Substitutions in an antibody Fv against UPF0250 protein Bphy_0213

The target is UPF0250 protein Bphy_0213 from Paraburkholderia phymatum: MSPVNESLIDFPCDFPIKVMGKSHPDFQTTIVEVIRQFDGGFDAERVEVRPSSGGNYTGLTVTVRALNREHLDDIYRALTGHPMVKVVL

The starting Fv, with VH and VL each numbered sequentially: VH: QVQLVQSGAEVKKPGSSVKVSCKASGGSSGNLRISWVRQAPGQGLEYLGYIVITYDIARYNQKFKGRVTITADKSTSTAYMELSSLRSEDTAVYYCARYFYDYYTGKYKSYWGQGTMVTVSS VL: DVVMTQSPLSLPVTLGQPASISCRSSQSLLFSDGNNYLYWFQQRPGQSPRRLIYKASNRDSGVPDRFSGSGSGTDFTLKISRVEAEDVGVYYCMQMFEYPLTFGQGTKLEIK

Modelled complex:
Amino acid sequence: MSPVNESLIDFPCDFPIKVMGKSHPDFQTTIVEVIRQFDGGFDAERVEVRPSSGGNYTGLTVTVRALNREHLDDIYRALTGHPMVKVVL
Amino acid sequence: QVQLVQSGAEVKKPGSSVKVSCKASGGSSGNLRISWVRQAPGQGLEYLGYIVITYDIARYNQKFKGRVTITADKSTSTAYMELSSLRSEDTAVYYCARYFYDYYTGKYKSYWGQGTMVTVSS
Amino acid sequence: DVVMTQSPLSLPVTLGQPASISCRSSQSLLFSDGNNYLYWFQQRPGQSPRRLIYKASNRDSGVPDRFSGSGSGTDFTLKISRVEAEDVGVYYCMQMFEYPLTFGQGTKLEIK
Repeated sequence: MSPVNESLIDFPCDFPIKVMGKSHPDFQTTIVEVIRQFDGGFDAERVEVRPSSGGNYTGLTVTVRALNREHLDDIYRALTGHPMVKVVL
Repeated sequence: QVQLVQSGAEVKKPGSSVKVSCKASGGSSGNLRISWVRQAPGQGLEYLGYIVITYDIARYNQKFKGRVTITADKSTSTAYMELSSLRSEDTAVYYCARYFYDYYTGKYKSYWGQGTMVTVSS
Repeated sequence: DVVMTQSPLSLPVTLGQPASISCRSSQSLLFSDGNNYLYWFQQRPGQSPRRLIYKASNRDSGVPDRFSGSGSGTDFTLKISRVEAEDVGVYYCMQMFEYPLTFGQGTKLEIK
């Protein structure tokens, strides 16, 4: 497993985060609200939605503006800890 | 109705600490980032840091590292800012602020506490 | 740190006339997403600050449309199309391009 080298990421940067959870009418809005706590002024147009073929799960790709590594890690921690979220990549 | 209510004014001696509270009420649940800014008399604004109350994640302006601690009580939606080793230069009005997205207008909105005057007297 | 420089520092204006406040940053605030991470705040006498503009040109909800922001890169402008008595106060720009977040020194708007 190759670790991500901090010297390979120039901050601030756009960083795509993949988030998957059980389908729910409020899933996208809820995840966007989590992101807005960390990425001020986040534009919901930066969300790509990928429903599963069976409709049981919904995947989102949210592209955040990360100001430094600590900021990006905080976003991942918040998403990973959210009860509606199954997987964060 | 979103409101941020801060604790009352404080007079402190050099070398002591102060803890200012900021209670958030109203607005949508789950959106509880509180930022802290100060303003010395006759001076401009200076950013201190923030906390995301929901996740208990606090970050600080490096200028204040080691002297500022931002915490929260999620059950009361209250943020706290503590500044230690106080100096006369820390005399200022301390503000908390909150920003959230207004889905009806498609725009962001800001709310600020009334400010807390902290006076450090020699 | 990114240095934010405002001009003028004092701006007397006749009621009903336009006002213009300049803010210059020591580095570009234009990010690869096409947004400029520049913000404007108003502080009326004896009151807490209030945000007016986010991302250079977007008004916060409830901010009157006589306030507008423009500019890109290192040069930004806040305009008030017709100054009203309630607009008296100090105006600050702030950058959120990188940490630490930094403010300009302020522009005091006065009537007459």

However plausible they look, the structures and binding effects here are computed, not measured.

The first variant combines VH Tyr55Phe, VL Phe97Tyr and VL Tyr99Arg, and it would seem to leave predicted affinity slightly higher. Both aromatic swaps preserve their contacts, VH 55 with target Val34, Phe38 and Ala78, and VL 97 with target Pro12 and Arg65. VL Arg99 stays against target Leu67, trades Asn68 for His71 and adds a salt bridge to Glu70. That charge pair may help, but the substitutions cannot be credited separately. All three carry forward as the current lead.

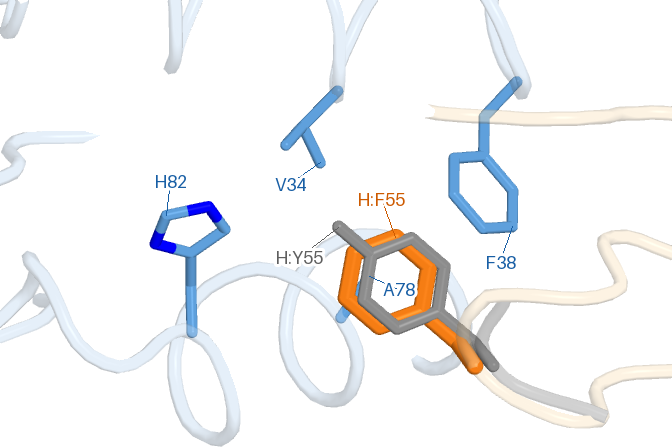
VH Tyr55Phe, with the old side chain gray, the new one orange, and target Val34, Phe38, Ala78 and His82 blue. In every panel, a dashed line is a polar contact in that particular model; the text follows the consensus of the predictions, so the two can differ.

In comparison to the current lead, the binder carrying VH Tyr103Pro, VL Tyr97Leu and VL Arg99Tyr shows a predicted loss of affinity. Proline cannot replace the hydrogen bonds from VH Tyr103 to target Glu33 and Arg36. VL 97 also loses its backbone bond to target Arg65, and VL 99 its salt bridge, so any of these could be responsible.

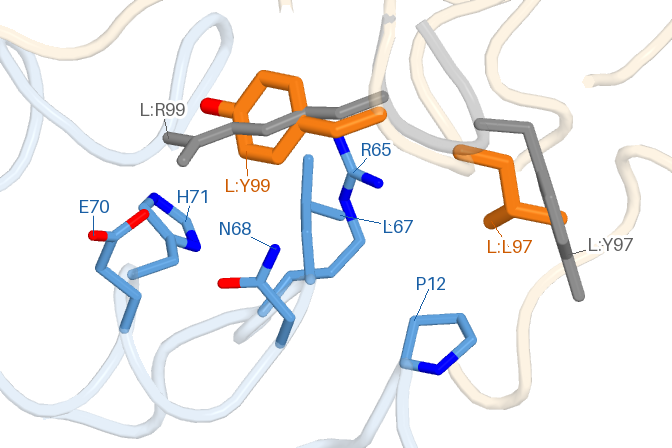
VL Arg99Tyr and Tyr97Leu with target Pro12, Arg65, Leu67, Glu70 and His71.

The VH Gly30Ser substitution is predicted to be about neutral for affinity. Glycine has no stable contact here in CDR-H1, whereas serine hydrogen-bonds through its backbone to target Gln37. Its neighbours gain hydrogen bonds too, but VH Asn31 loses packing against target Val34 and Gln37, which may cancel the benefit. The lead keeps glycine.

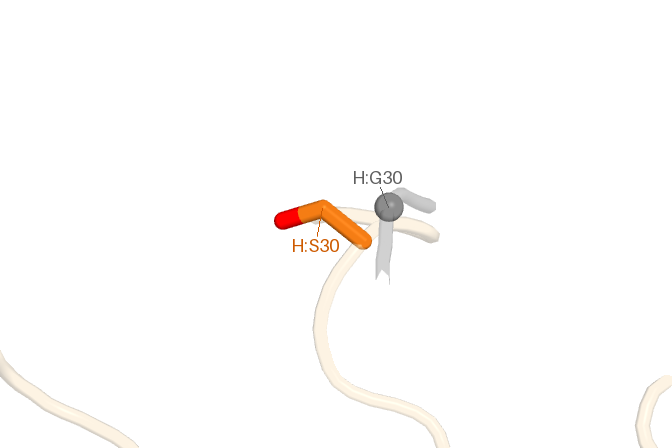
The site of VH Gly30Ser, with no target residue near enough to draw.

It would seem that VH Tyr101Thr leaves computed affinity about where it was. Threonine still rests against target Arg36, suggesting that this contact does not require a ring. VH Tyr103 loses its hydrogen bonds while CDR-H1 gains others to target Gln37, possibly an even trade. The substitution is not kept.

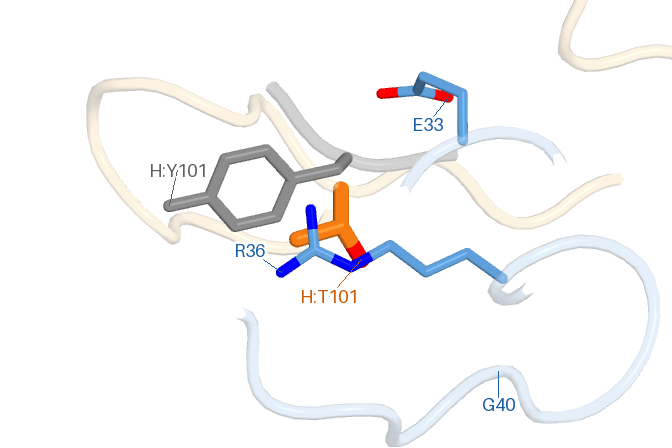
VH Tyr101Thr beside target Glu33, Arg36 and Gly40.

Compared with the current lead, the binder carrying VH Ile57Gln shows a large loss of predicted affinity. Isoleucine in CDR-H2 lies against target Phe38, Asp74 and Arg77, and with glutamine the Fv cannot be placed reliably. A polar amide is probably a poor substitute for a branched hydrocarbon next to the phenyl ring.

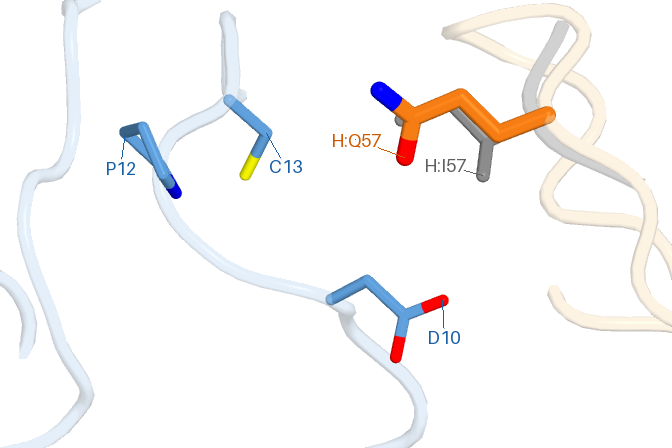
VH Ile57Gln, with the earlier binder overlaid on the new pose, near target Asp10, Pro12 and Cys13.

The VL Met96Glu substitution enhances predicted affinity and joins the current lead. Both residues make the same backbone hydrogen bond to target Arg65, so the contacts do not explain the gain. A negative charge may suit the surroundings of that arginine, though no new salt bridge appears.

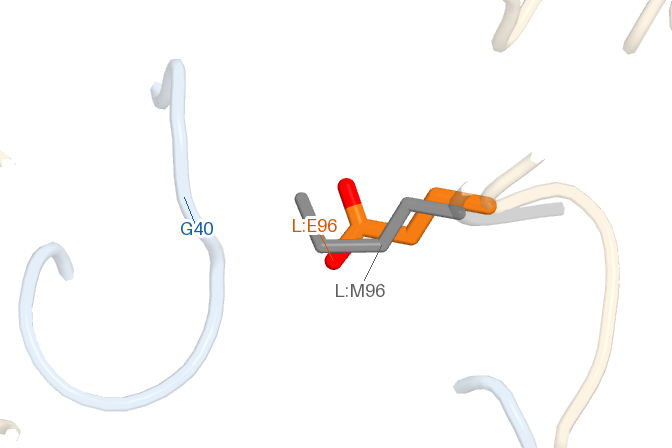
VL Met96Glu with target Gly40.

VL Arg99Met would seem to leave modelled affinity roughly unchanged. In the current lead, the arginine touches target Leu67 and His71 but no longer bridges to Glu70. Methionine retains the Leu67 contact, so a long side chain may matter more here than charge. Arginine stays.

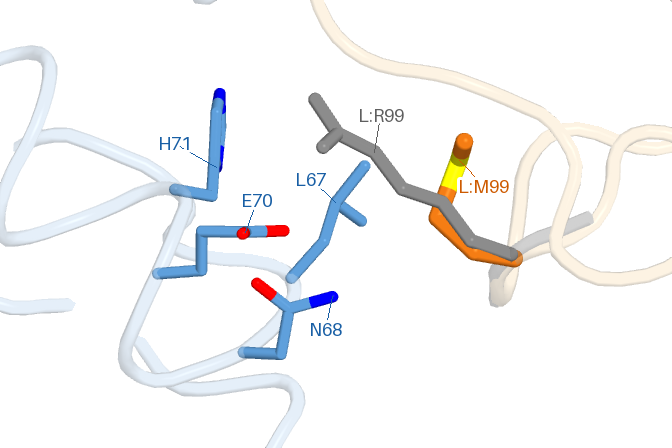
VL Arg99Met near target Leu67, Asn68, Glu70 and His71.

Against the current lead, the binder carrying VH Gly30Thr, VH Tyr103Pro and VL Arg99Tyr shows essentially no change in predicted affinity. Proline again removes bonds to target Glu33 and Arg36, while VL Tyr99 preserves its position's packing and VH Thr30 only grazes target Gln37. New hydrogen bonds, including VH Ser29 to target Glu33 and VH Thr54 to target Gln37, may compensate. The lead is unchanged.

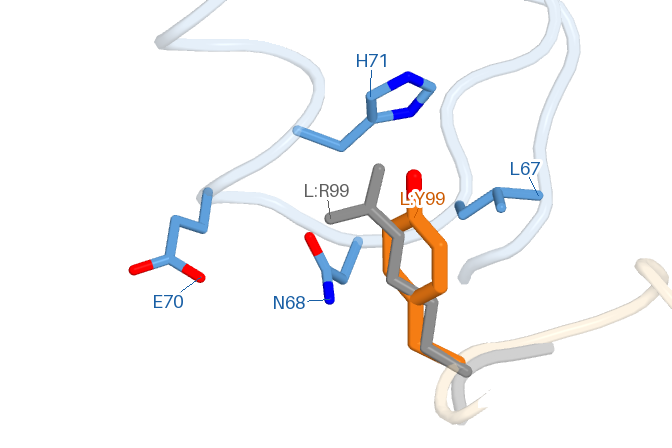
VL Arg99Tyr near target Leu67, Asn68, Glu70 and His71.

The VH Val52Tyr substitution sharply reduces predicted affinity. Valine fits against target Gln37 and Phe38, and the tyrosine variant has no dependable binding geometry. The likely reason is that a large ring has too little room against this helix.

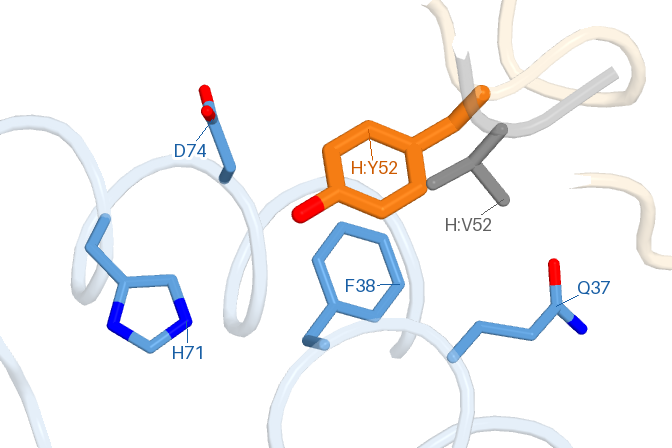
VH Val52Tyr with target Gln37, Phe38, His71 and Asp74.

It would seem that VH Leu32Ser, Phe55Tyr and Arg59Tyr together leave predicted affinity lower. VH Ser32 gains hydrogen bonds to target Gln37, and VH 55 keeps its packing. However, VH Tyr59 makes no lasting contact where arginine formed salt bridges with target Glu70 and Asp74. That loss is a reasonable suspect, although CDR-H3 also gives up contacts with target Glu33 and Arg36.

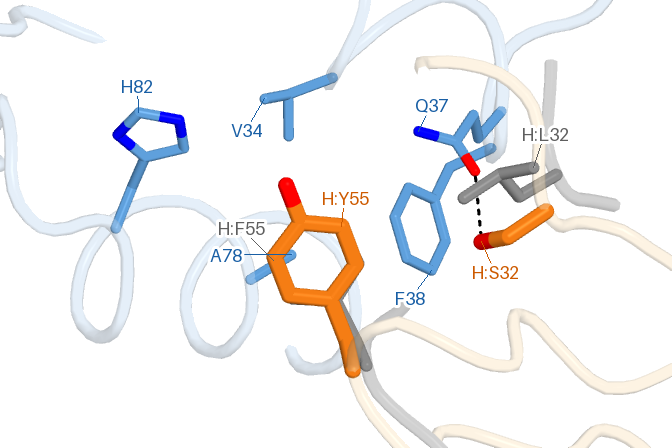
VH Phe55Tyr and Leu32Ser with target Val34, Gln37, Phe38 and Ala78.

Relative to the current lead, the binder carrying VH Gly30Thr alone shows a gain in predicted affinity and takes its place. The threonine backbone bonds to target Gln37, which glycine did not hold, and VH Thr54 gains a hydrogen bond to the same residue. Serine made that backbone bond without benefit, so threonine's branched side chain may help by shaping the loop. This gain might also have masked a cost in the earlier combination with VH Tyr103Pro and VL Arg99Tyr.

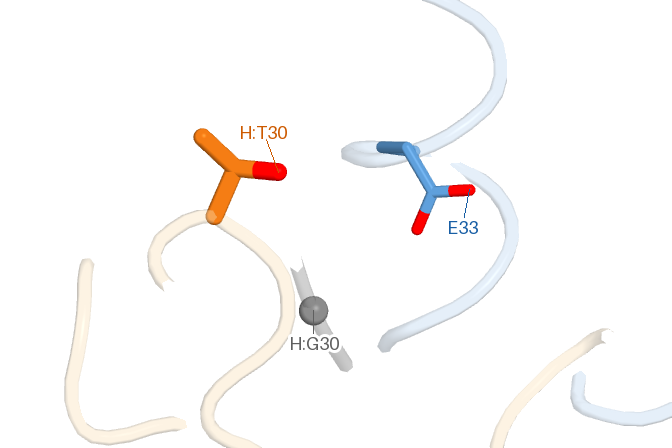
VH Gly30Thr near target Glu33, with the earlier binder overlaid on the new pose.

The VH Asn31Tyr, VL Phe31Arg and VL Arg99Phe substitutions greatly reduce expected affinity, leaving no trustworthy model of the complex. VL Phe31 normally covers target Pro12, Cys13, Asp14 and Arg65, and arginine would replace that ring with a positive charge beside another. Crowding at target Gln37 by VH Tyr31, or altered packing at VL 99, could also contribute.

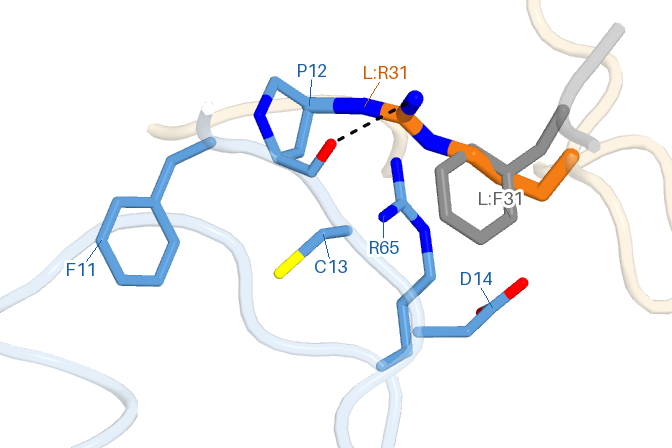
VL Phe31Arg among target Phe11, Pro12, Cys13, Asp14 and Arg65.

Combining VH Thr30Leu, VH Ile57Lys and VL Asp33Arg would seem to leave computed affinity far lower, with the placement of the Fv uncertain. The original residues contact target Gln37, Phe38 and Arg46, respectively. Lysine would put a charge on a hydrophobic contact, and arginine would turn a salt bridge into repulsion, but their separate costs are unknown.

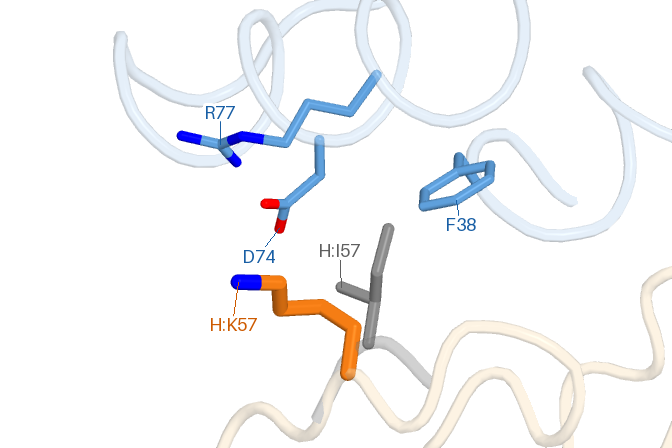
VH Ile57Lys beside target Phe38, Asp74 and Arg77.

In comparison to the current lead, the variant with VH Leu32Gln, VH Tyr104Asp and VL Arg99Tyr loses predicted affinity. VL 99 keeps its packing, and neither residue at VH 104 steadily engages the target. The clearest change is at target Gln37, which loses hydrogen bonds from VH 30, 32 and 54. A new backbone bond from VH Arg33 apparently does not make up for them.

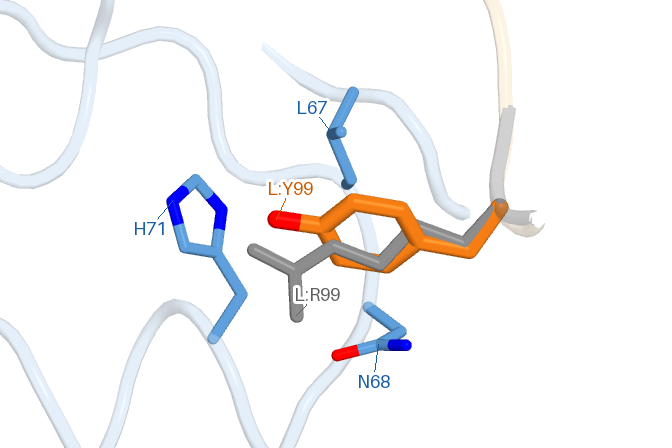
VL Arg99Tyr with target Leu67, Asn68 and His71.

The VL Asp33Lys substitution reduces modelled affinity. Aspartate forms a salt bridge with target Arg46 despite lying near target Asp14, whereas lysine puts a like charge beside Arg46. The arginine therefore seems the more important neighbour, although VH Thr30 and Thr54 also lose their bonds to target Gln37.

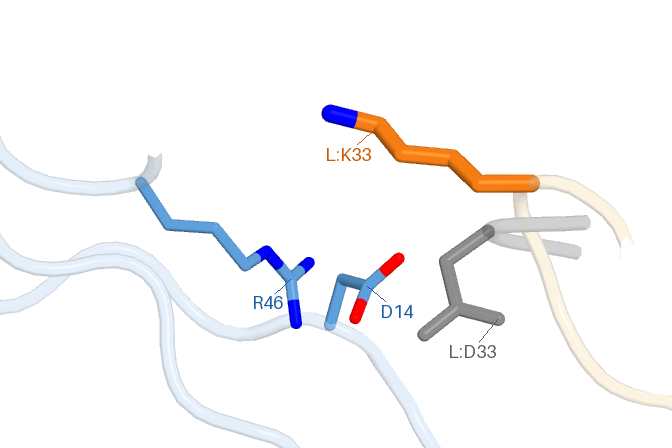
VL Asp33Lys with target Asp14 and Arg46.

It would seem that VL Arg99Ser leaves predicted affinity lower. Serine only brushes target Leu67 and Asn68, where arginine lay against Leu67 and His71, and some VH contacts with target Gln37 disappear. Since methionine was tolerated, lost reach is a likelier explanation than lost charge.

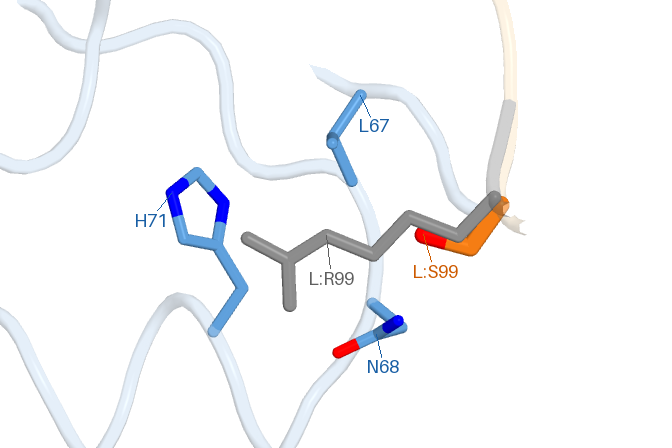
VL Arg99Ser near target Leu67, Asn68 and His71.

Set against the current lead, the binder carrying VH Thr54His, VL Ser32Tyr and VL Arg99Tyr shows a drop in expected affinity. VL Tyr32 turns a marginal contact into packing against target Cys13 and Asp14, with a hydrogen bond to the latter's backbone. Meanwhile, VH 54 and 30 release target Gln37, and VL 99 loses target His71. These losses may outweigh the added contact.

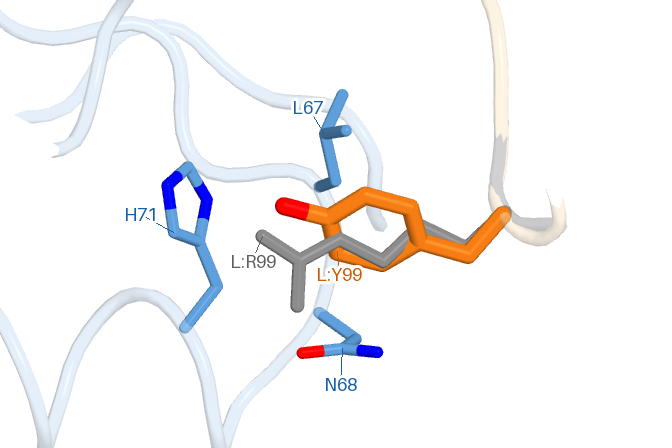
VL Arg99Tyr beside target Leu67, Asn68 and His71.

The VH Ile57Gln, VH Arg59His and VL Phe31Tyr substitutions severely reduce predicted affinity, and no convincing bound arrangement emerges. VH Ile57Gln was very costly alone and may be explanation enough. Histidine is also unlikely to reproduce arginine's salt bridges to target Glu70 and Asp74, while the effect of a hydroxyl at VL 31 cannot be separated out.

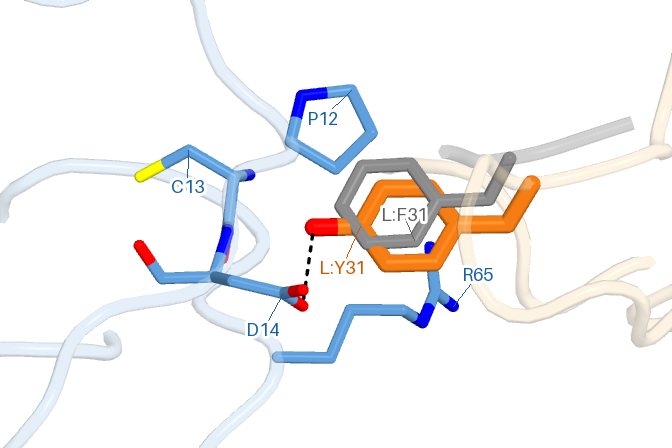
VL Phe31Tyr with target Pro12, Cys13, Asp14 and Arg65.

Together, VH Arg33Ser, VH Tyr101Gln and VL Phe31Arg would seem to leave modelled affinity much lower, again without a reliable complex. In the lead, VH Arg33 bonds to the backbone of target Gln37, and VH Tyr101 leans on target Arg36. Both variants containing VL Phe31Arg fare badly, which points toward a need for the ring without isolating it.

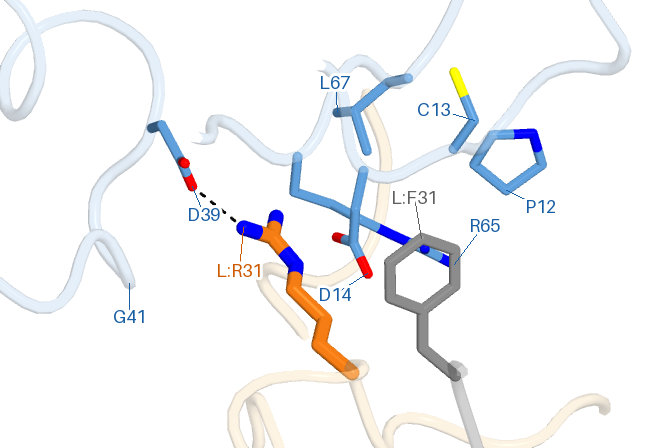
VL Phe31Arg among target Pro12, Cys13, Asp14, Asp39 and Arg65.

The best design overall carries VH Gly30Thr and Tyr55Phe with VL Met96Glu, Phe97Tyr and Tyr99Arg. It is predicted to bind far better than the start, through a confidently modelled interface.

Its sequence is: VH: QVQLVQSGAEVKKPGSSVKVSCKASGGSSTNLRISWVRQAPGQGLEYLGYIVITFDIARYNQKFKGRVTITADKSTSTAYMELSSLRSEDTAVYYCARYFYDYYTGKYKSYWGQGTMVTVSS VL: DVVMTQSPLSLPVTLGQPASISCRSSQSLLFSDGNNYLYWFQQRPGQSPRRLIYKASNRDSGVPDRFSGSGSGTDFTLKISRVEAEDVGVYYCMQEYERPLTFGQGTKLEIK

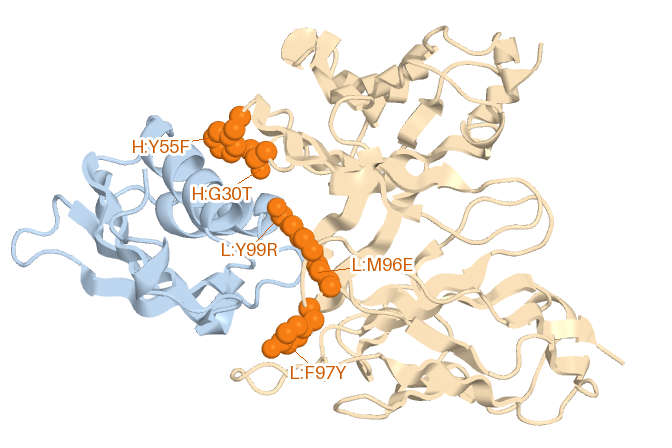
The final complex, with the target pale blue, the binder pale orange and the side chains that differ from the start as orange spheres.

For this target, the predictions favor a close hydrophobic fit around its Phe38, with compact VH Val52, nonpolar VH Ile57 and an aromatic ring at VH 55. Next door, they favor hydrogen bonds to target Gln37 from CDR-H1 and VH Thr54, with threonine at VH 30. Charges are best kept complementary, with VH Arg59 facing target Glu70 and Asp74, and VL Asp33 facing target Arg46. The models also prefer glutamate at VL 96, a side chain at VL 99 long enough to reach target Leu67, and probably a ring at VL 31 over target Pro12 to Asp14. The CDR-H3 contacts with target Glu33 and Arg36 look more forgiving.

The clearest things to avoid are bulk at VH 52, polarity at VH 57, positive charge at VL 33 and a very short side chain at VL 99.